The target is GrpE from the Patescibacteria group, a member of the protein family that helps the chaperone DnaK exchange nucleotides. The site is a largely helical surface, with nonpolar side chains set among polar and charged ones.

Target sequence: MSEKQNKLDNRQSRLAGTENRRQTTDDEEKKQKKDSLQKRYDELEHKYKRALADYQNLLKQTAKEKQEFIRYANEQFIHEILPVYDNLRLALKHAKDTPDGAGIRDGVKYILKQFKDVLNNLGVEEIKTAGMKFDHNTMEAIEGKGDKVKKEVRPGYTLHGKVIAPAKVIVA

The binder is a 63-residue miniprotein with two helices.

Starting sequence: MSREEFRAFVAEIAEQLAHLSAQLEAQVEIAAEVASSDDQRRETRNRARLLPLMRRYIRELTS

Nothing here is measured: the structures and the outcomes are all computed predictions. Each trial edits the working design, meaning the best binder so far, and is compared with it.

## Trial 1: positions 20 and 56

What happens with p.Leu20Tyr and p.Arg56Asp, when the leucine rests against the target's Glu80, Ile81 and Val84, and the arginine against its Tyr110 and Ile111?

The pair is far inferior by the score and is dropped. The binder can no longer be placed reliably, so there are no new contacts to read. Tyrosine may be too bulky, or aspartate too short to replace arginine's long stem.

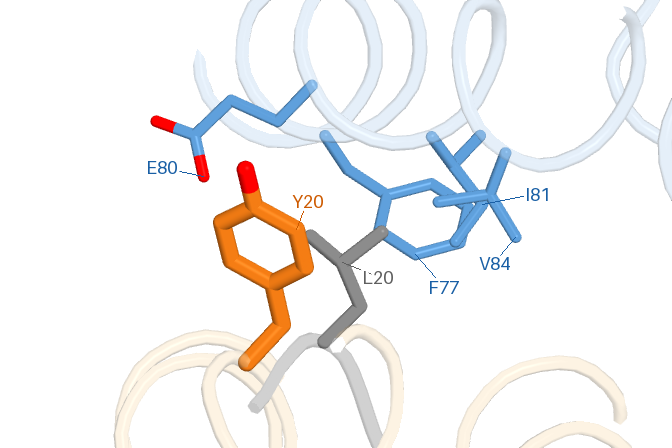
The p.Leu20Tyr edit, with the old side chain in gray, the new in orange, and target Phe77, Glu80, Ile81 and Val84 in blue. Dashes in these pictures mark polar contacts in a single prediction; the text follows the consensus of the predictions, so the two can differ.

## Trial 2: position 43

Binder Glu43 hydrogen-bonds to target Asn74. What does p.Glu43Ile do?

The score is essentially unchanged, and glutamate stays. Isoleucine only grazes target Asn74 and Leu122 and cannot form the hydrogen bond, which suggests that this bond contributes little.

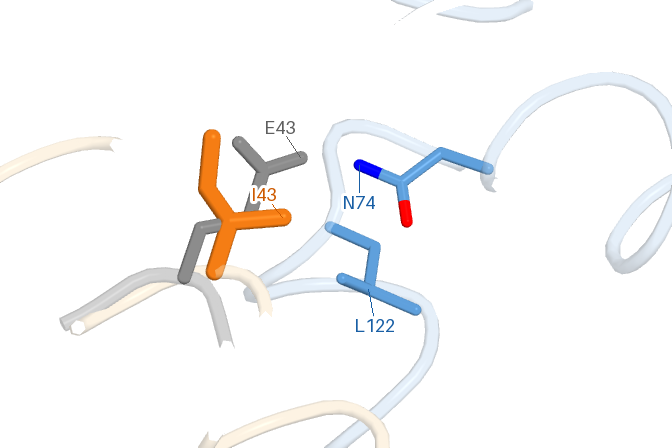
The p.Glu43Ile edit beside target Asn74 and Leu122.

## Trial 3: position 16

Binder Gln16 lies against target Val84. How does p.Gln16Val fare?

It proves far inferior by the score and is discarded. No dependable bound arrangement emerges. Despite its nonpolar neighbour, this position may need a polar tip facing water or the target's nearby Asn87.

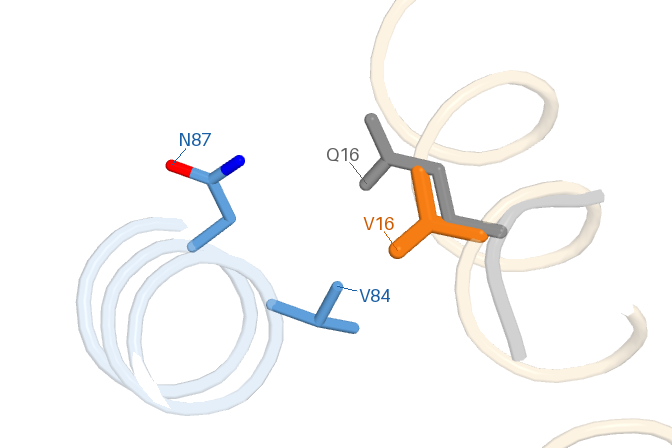
The p.Gln16Val variant laid onto the earlier pose, near target Val84 and Asn87.

## Trial 4: positions 16 and 43

What if p.Gln16Phe and p.Glu43Arg replace both the glutamine on target Val84 and the glutamate bonded to target Asn74?

By the score, this variant is far inferior, so the working design stands. The binder's placement is again uncertain. A second nonpolar residue at position 16 fits the idea that polarity matters there, though the charge reversal at 43 could share the blame.

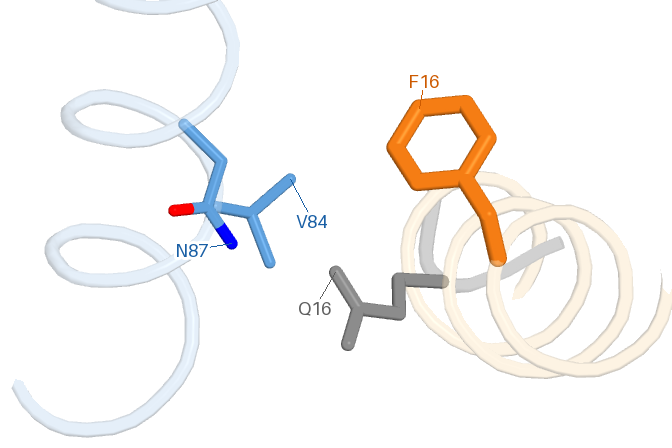
The p.Gln16Phe edit laid onto the earlier pose, with target Val84 and Asn87.

## Trial 5: position 9

Binder Phe9 covers target Asn87, Leu90 and Ala91. What comes of enlarging the ring with p.Phe9Trp?

The designs score about level, and phenylalanine remains. Tryptophan keeps those partners and reaches target His94, while binder Phe6 trades target Ala91 for Ile104. The smaller ring probably covers this patch well enough.

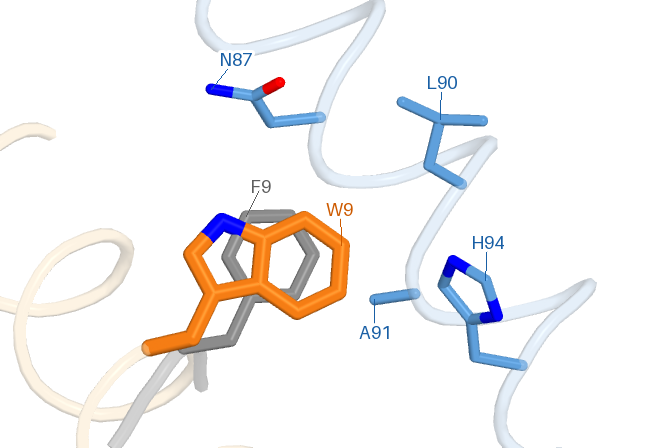
The p.Phe9Trp edit among target Asn87, Leu90, Ala91 and His94.

## Trial 6: position 60

What follows from p.Glu60Ile, at a glutamate that only brushes target Ile111?

The result is far superior by the score and becomes the working design. Isoleucine settles against target Ile104, Gly107 and Ile111, and binder Phe6 and Val10 also gain contact with that Ile104. Glycine has no side chain, so it leaves a hollow between the target's isoleucines, which likely suits a hydrocarbon better than a carboxylate.

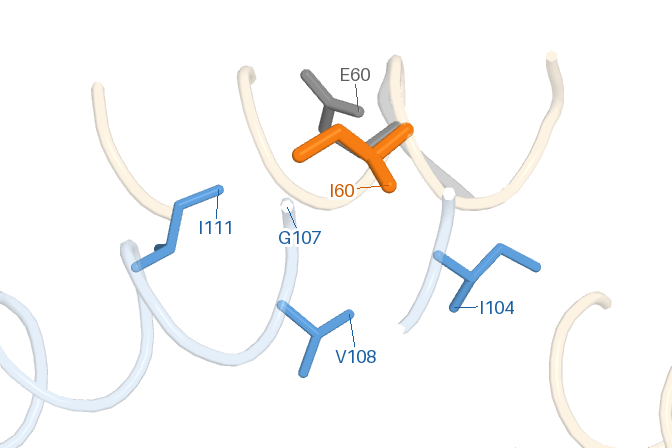
The p.Glu60Ile edit facing target Ile104, Gly107, Val108 and Ile111.

## Trial 7: positions 27 and 46

Binder Gln27 skims target Phe77, while binder Asn46 lightly meets target Val118, Asn121 and Leu122. What is the effect of p.Gln27Asn with p.Asn46Asp?

Together they are superior by the score, and both carry forward. Asn27 now skims target Ile70, Ala73 and Asn74, and Asp46 keeps its predecessor's faint contacts. Binder Ile30 and Ala31 close onto target Ile70, although hydrogen bonds to target Glu80 and Asn74 disappear. The first helix may sit better, but the edited residues' own contacts do not explain the gain.

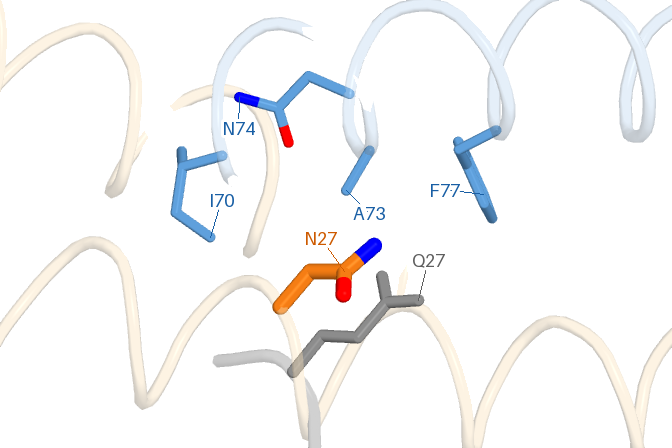
The p.Gln27Asn edit near target Ile70, Ala73, Asn74 and Phe77.

## Trial 8: positions 46 and 50

How do p.Asp46Thr and p.Leu50Tyr perform, given that the aspartate hardly reaches target Val118, Asn121 and Leu122, while the leucine nestles among target Phe77, Phe115 and Val118?

They are far inferior by the score, and neither is kept. Thr46 has no lasting contact. Tyr50 meets target Val118 and Leu122 but leaves both phenylalanines, so its large, hydroxyl-tipped ring plausibly cannot fit where leucine does.

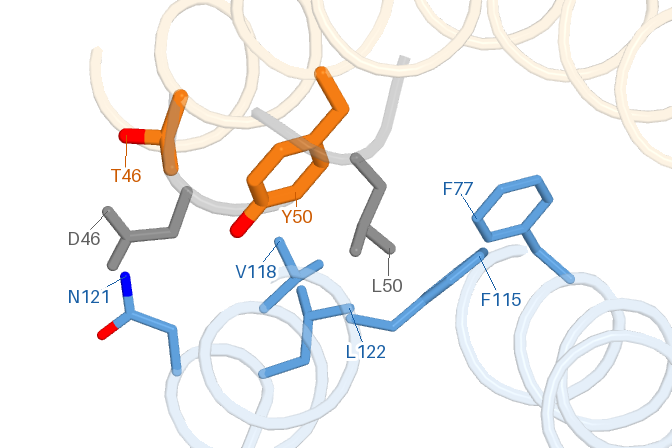
The p.Leu50Tyr and p.Asp46Thr edits with target Phe77, Phe115, Val118, Asn121 and Leu122.

## Trial 9: position 31

Binder Ala31 sets its methyl group on target Ile70. What does adding a hydroxyl through p.Ala31Ser bring?

Serine is inferior by the score, so alanine stays. The new residue makes only glancing contact with target Ile70 and Asn74, though binder Asn27 gains a hydrogen bond to the latter. A polar group is probably a poorer partner for isoleucine.

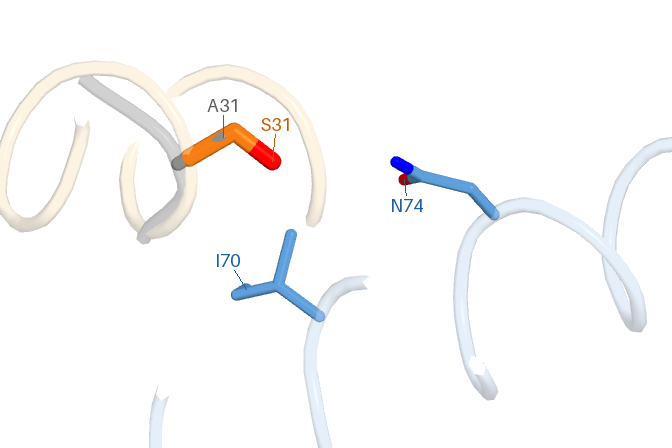
The p.Ala31Ser edit next to target Ile70 and Asn74.

## Trial 10: positions 16 and 47

With binder Gln16 on target Val84, and binder Arg47 along target Asn74 and Leu122, where do p.Gln16Lys and p.Arg47Ser lead?

The score hardly moves, and the edits are set aside. Lysine preserves the Val84 contact and, like glutamine, ends in a polar group. Serine scarcely reaches Leu122, hinting that arginine adds little here, unless the edits offset each other.

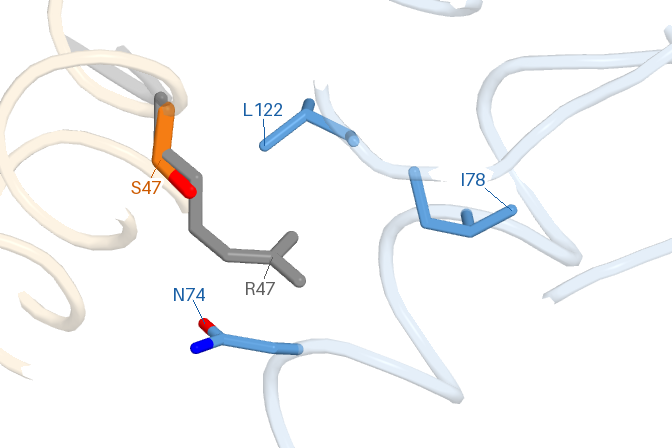
The p.Arg47Ser edit with target Asn74, Ile78 and Leu122.

## Trial 11: positions 13 and 50

Binder Ile13 contacts target Asn87 and Leu88, and binder Leu50 contacts target Phe77, Phe115 and Val118. What results from p.Ile13His plus p.Leu50Met?

The score marks the pair as far inferior, and it is abandoned. The binder shifts: His13 loses target Leu88, Met50 loses target Phe115, and binder Phe6 and Phe9 also shed contacts. Histidine's polarity, methionine's flexibility or both may loosen the nonpolar fit.

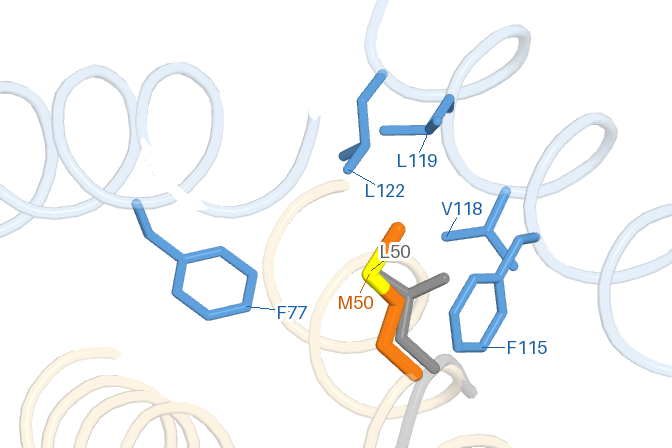
The p.Leu50Met edit among target Phe77, Phe115, Val118, Leu119 and Leu122.

## Trial 12: position 3

What does p.Arg3Ser do where the arginine forms a salt bridge with target Asp100?

It is inferior by the score, and arginine is retained. Serine hydrogen-bonds to target Thr98, Asp100 and the backbone of Gly101, but the binder moves and its Phe6 loses target His94 and Thr98. The new bonds apparently do not repay the lost charge pairing and packing.

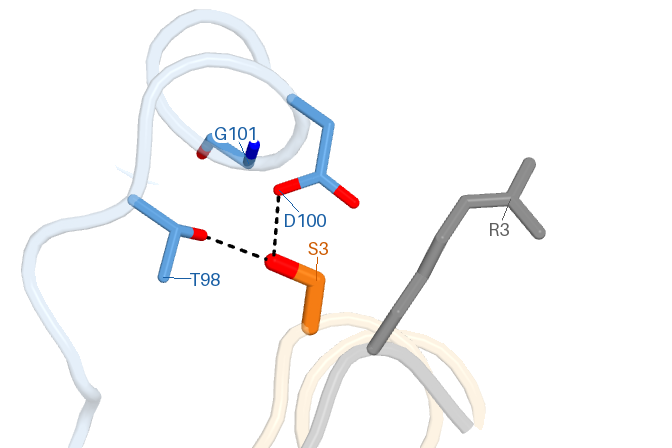
The p.Arg3Ser edit near target Thr98, Asp100 and Gly101, with the old binder laid onto the new pose.

## Trial 13: positions 20 and 47

Binder Leu20 now sits on target Phe77, Glu80 and Ile81, and binder Arg47 on target Asn74 and Leu122. How do p.Leu20Phe and p.Arg47Lys compare?

They come out far inferior by the score and are dropped. Phe20 keeps leucine's partners, while Lys47 hydrogen-bonds to target Asn74 and meets Phe77 and Leu122. However, binder Ile30 and Ala31 lose target Ile70. A ring at position 20 may displace the helix, consistent with the earlier tyrosine, but neither ring is tested alone.

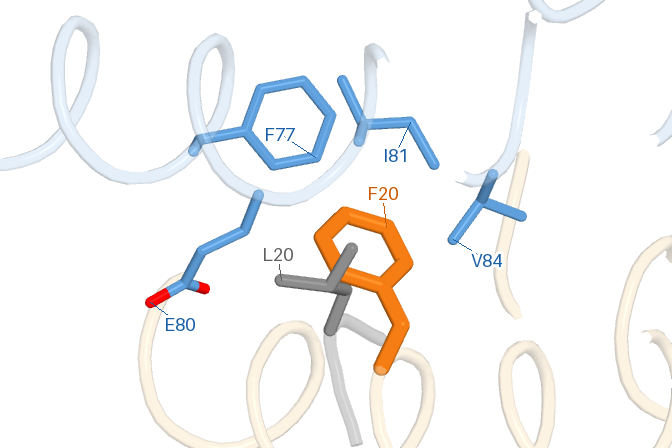
The p.Leu20Phe edit against target Phe77, Glu80, Ile81 and Val84.

## Trial 14: positions 47 and 57

Binder Arg47 still lies along target Asn74 and Leu122. Binder Tyr57 touches target Leu88, Val108, Ile111, Leu112 and Phe115, and hydrogen-bonds to the backbone of Ile111 and Leu112. What happens with p.Arg47Phe and p.Tyr57Leu?

This combination is superior by the score, and both edits enter the working design. Phe47 adds target Phe77 and Ile78 to arginine's partners. Leu57 retains target Leu88, Val108 and Ile111 without the hydrogen bonds. The gain may come from fuller nonpolar coverage at 47, from removing a hydroxyl from greasy surroundings at 57, or from both.

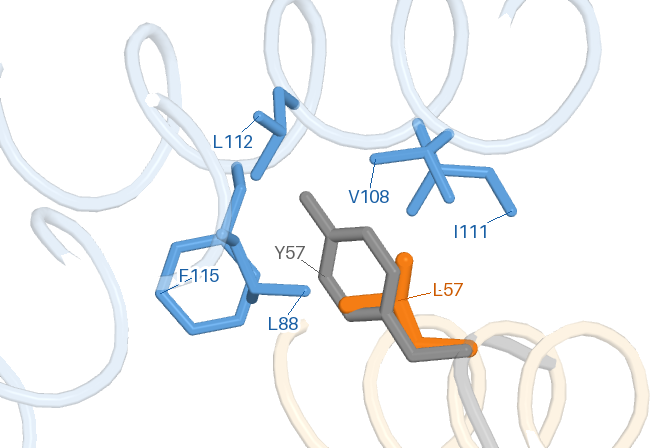
The p.Tyr57Leu edit with target Leu88, Val108, Ile111, Leu112 and Phe115.

## Trial 15: positions 17 and 60

What of p.Leu17Phe and p.Ile60Arg, replacing a leucine on target Val84 and an isoleucine on target Ile104 and Gly107?

The score is roughly tied, leaving the working design in place. Phe17 spreads across target Ile81, Val84, Leu88 and Phe115, while Arg60 keeps Gly107 but loses Ile104. A gain and a loss may cancel, or position 60 may mainly benefit from not being acidic.

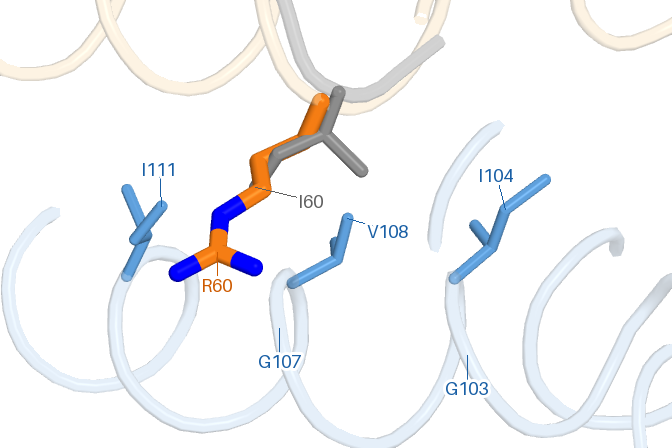
The p.Ile60Arg edit facing target Gly103, Ile104, Gly107, Val108 and Ile111.

## Trial 16: positions 16 and 27

Binder Gln16 leans on target Val84, and binder Asn27 grazes target Phe69, Ile70, Ala73 and Asn74. What do p.Gln16Asn and p.Asn27Asp change?

By the score, very little, and neither is adopted. Asn16 only just reaches Val84, and Asp27 keeps the light contacts apart from Asn74. Polarity at position 16 seems to matter more than close packing.

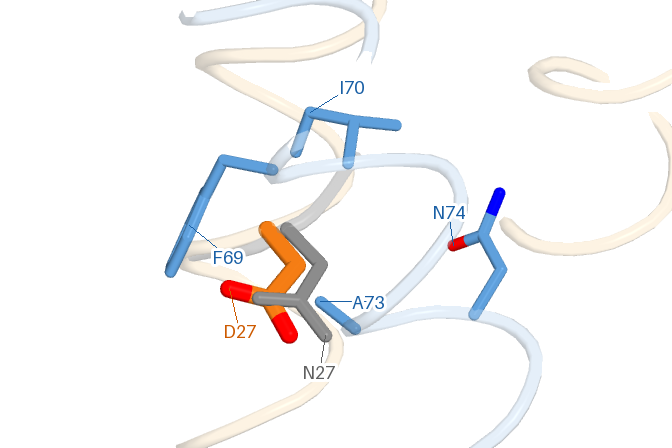
The p.Asn27Asp edit near target Phe69, Ile70, Ala73 and Asn74.

## The resulting design

The best design carries p.Gln27Asn, p.Asn46Asp, p.Arg47Phe, p.Tyr57Leu and p.Glu60Ile. It is far superior to the start by the score, and its interface is predicted with confidence.

Final sequence: MSREEFRAFVAEIAEQLAHLSAQLEANVEIAAEVASSDDQRRETRDFARLLPLMRRLIRILTS

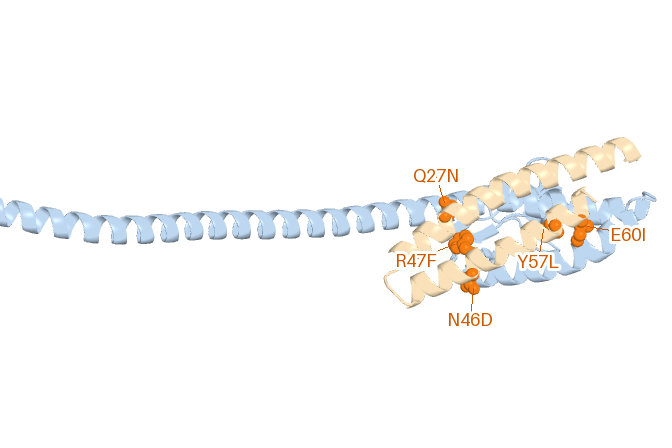
The whole final complex, with the target in pale blue, the binder in pale orange, and side chains that differ from the start as orange spheres.

The predictions favor a continuous nonpolar face across both binder helices. On the second helix, Phe47, Leu50, Leu53 and Met54 cover the target's patch around Phe77 and Phe115, and Leu57 meets target Leu88, Val108 and Ile111. Binder Ile60, over target Ile104 and Gly107, supplies the only gain traced to a single edit. On the first helix, aromatic Phe6 and Phe9 lie around target Ala91, aliphatic Ile13 and Leu20 meet target Leu88 and Ile81 respectively, and small Ala31 fits against target Ile70.

Around that face, the predictions favor arginine at binder position 3, opposite target Asp100, and a polar residue at 16. Short polar residues suit 27 and 46, while 43 accepts glutamate or isoleucine. They disfavor glutamate at 60, serine at 3 or 31, and nonpolar residues at 16. On the weaker evidence of paired edits, they also argue against aromatic rings at 20, histidine at 13, and tyrosine or methionine in place of leucine at 50.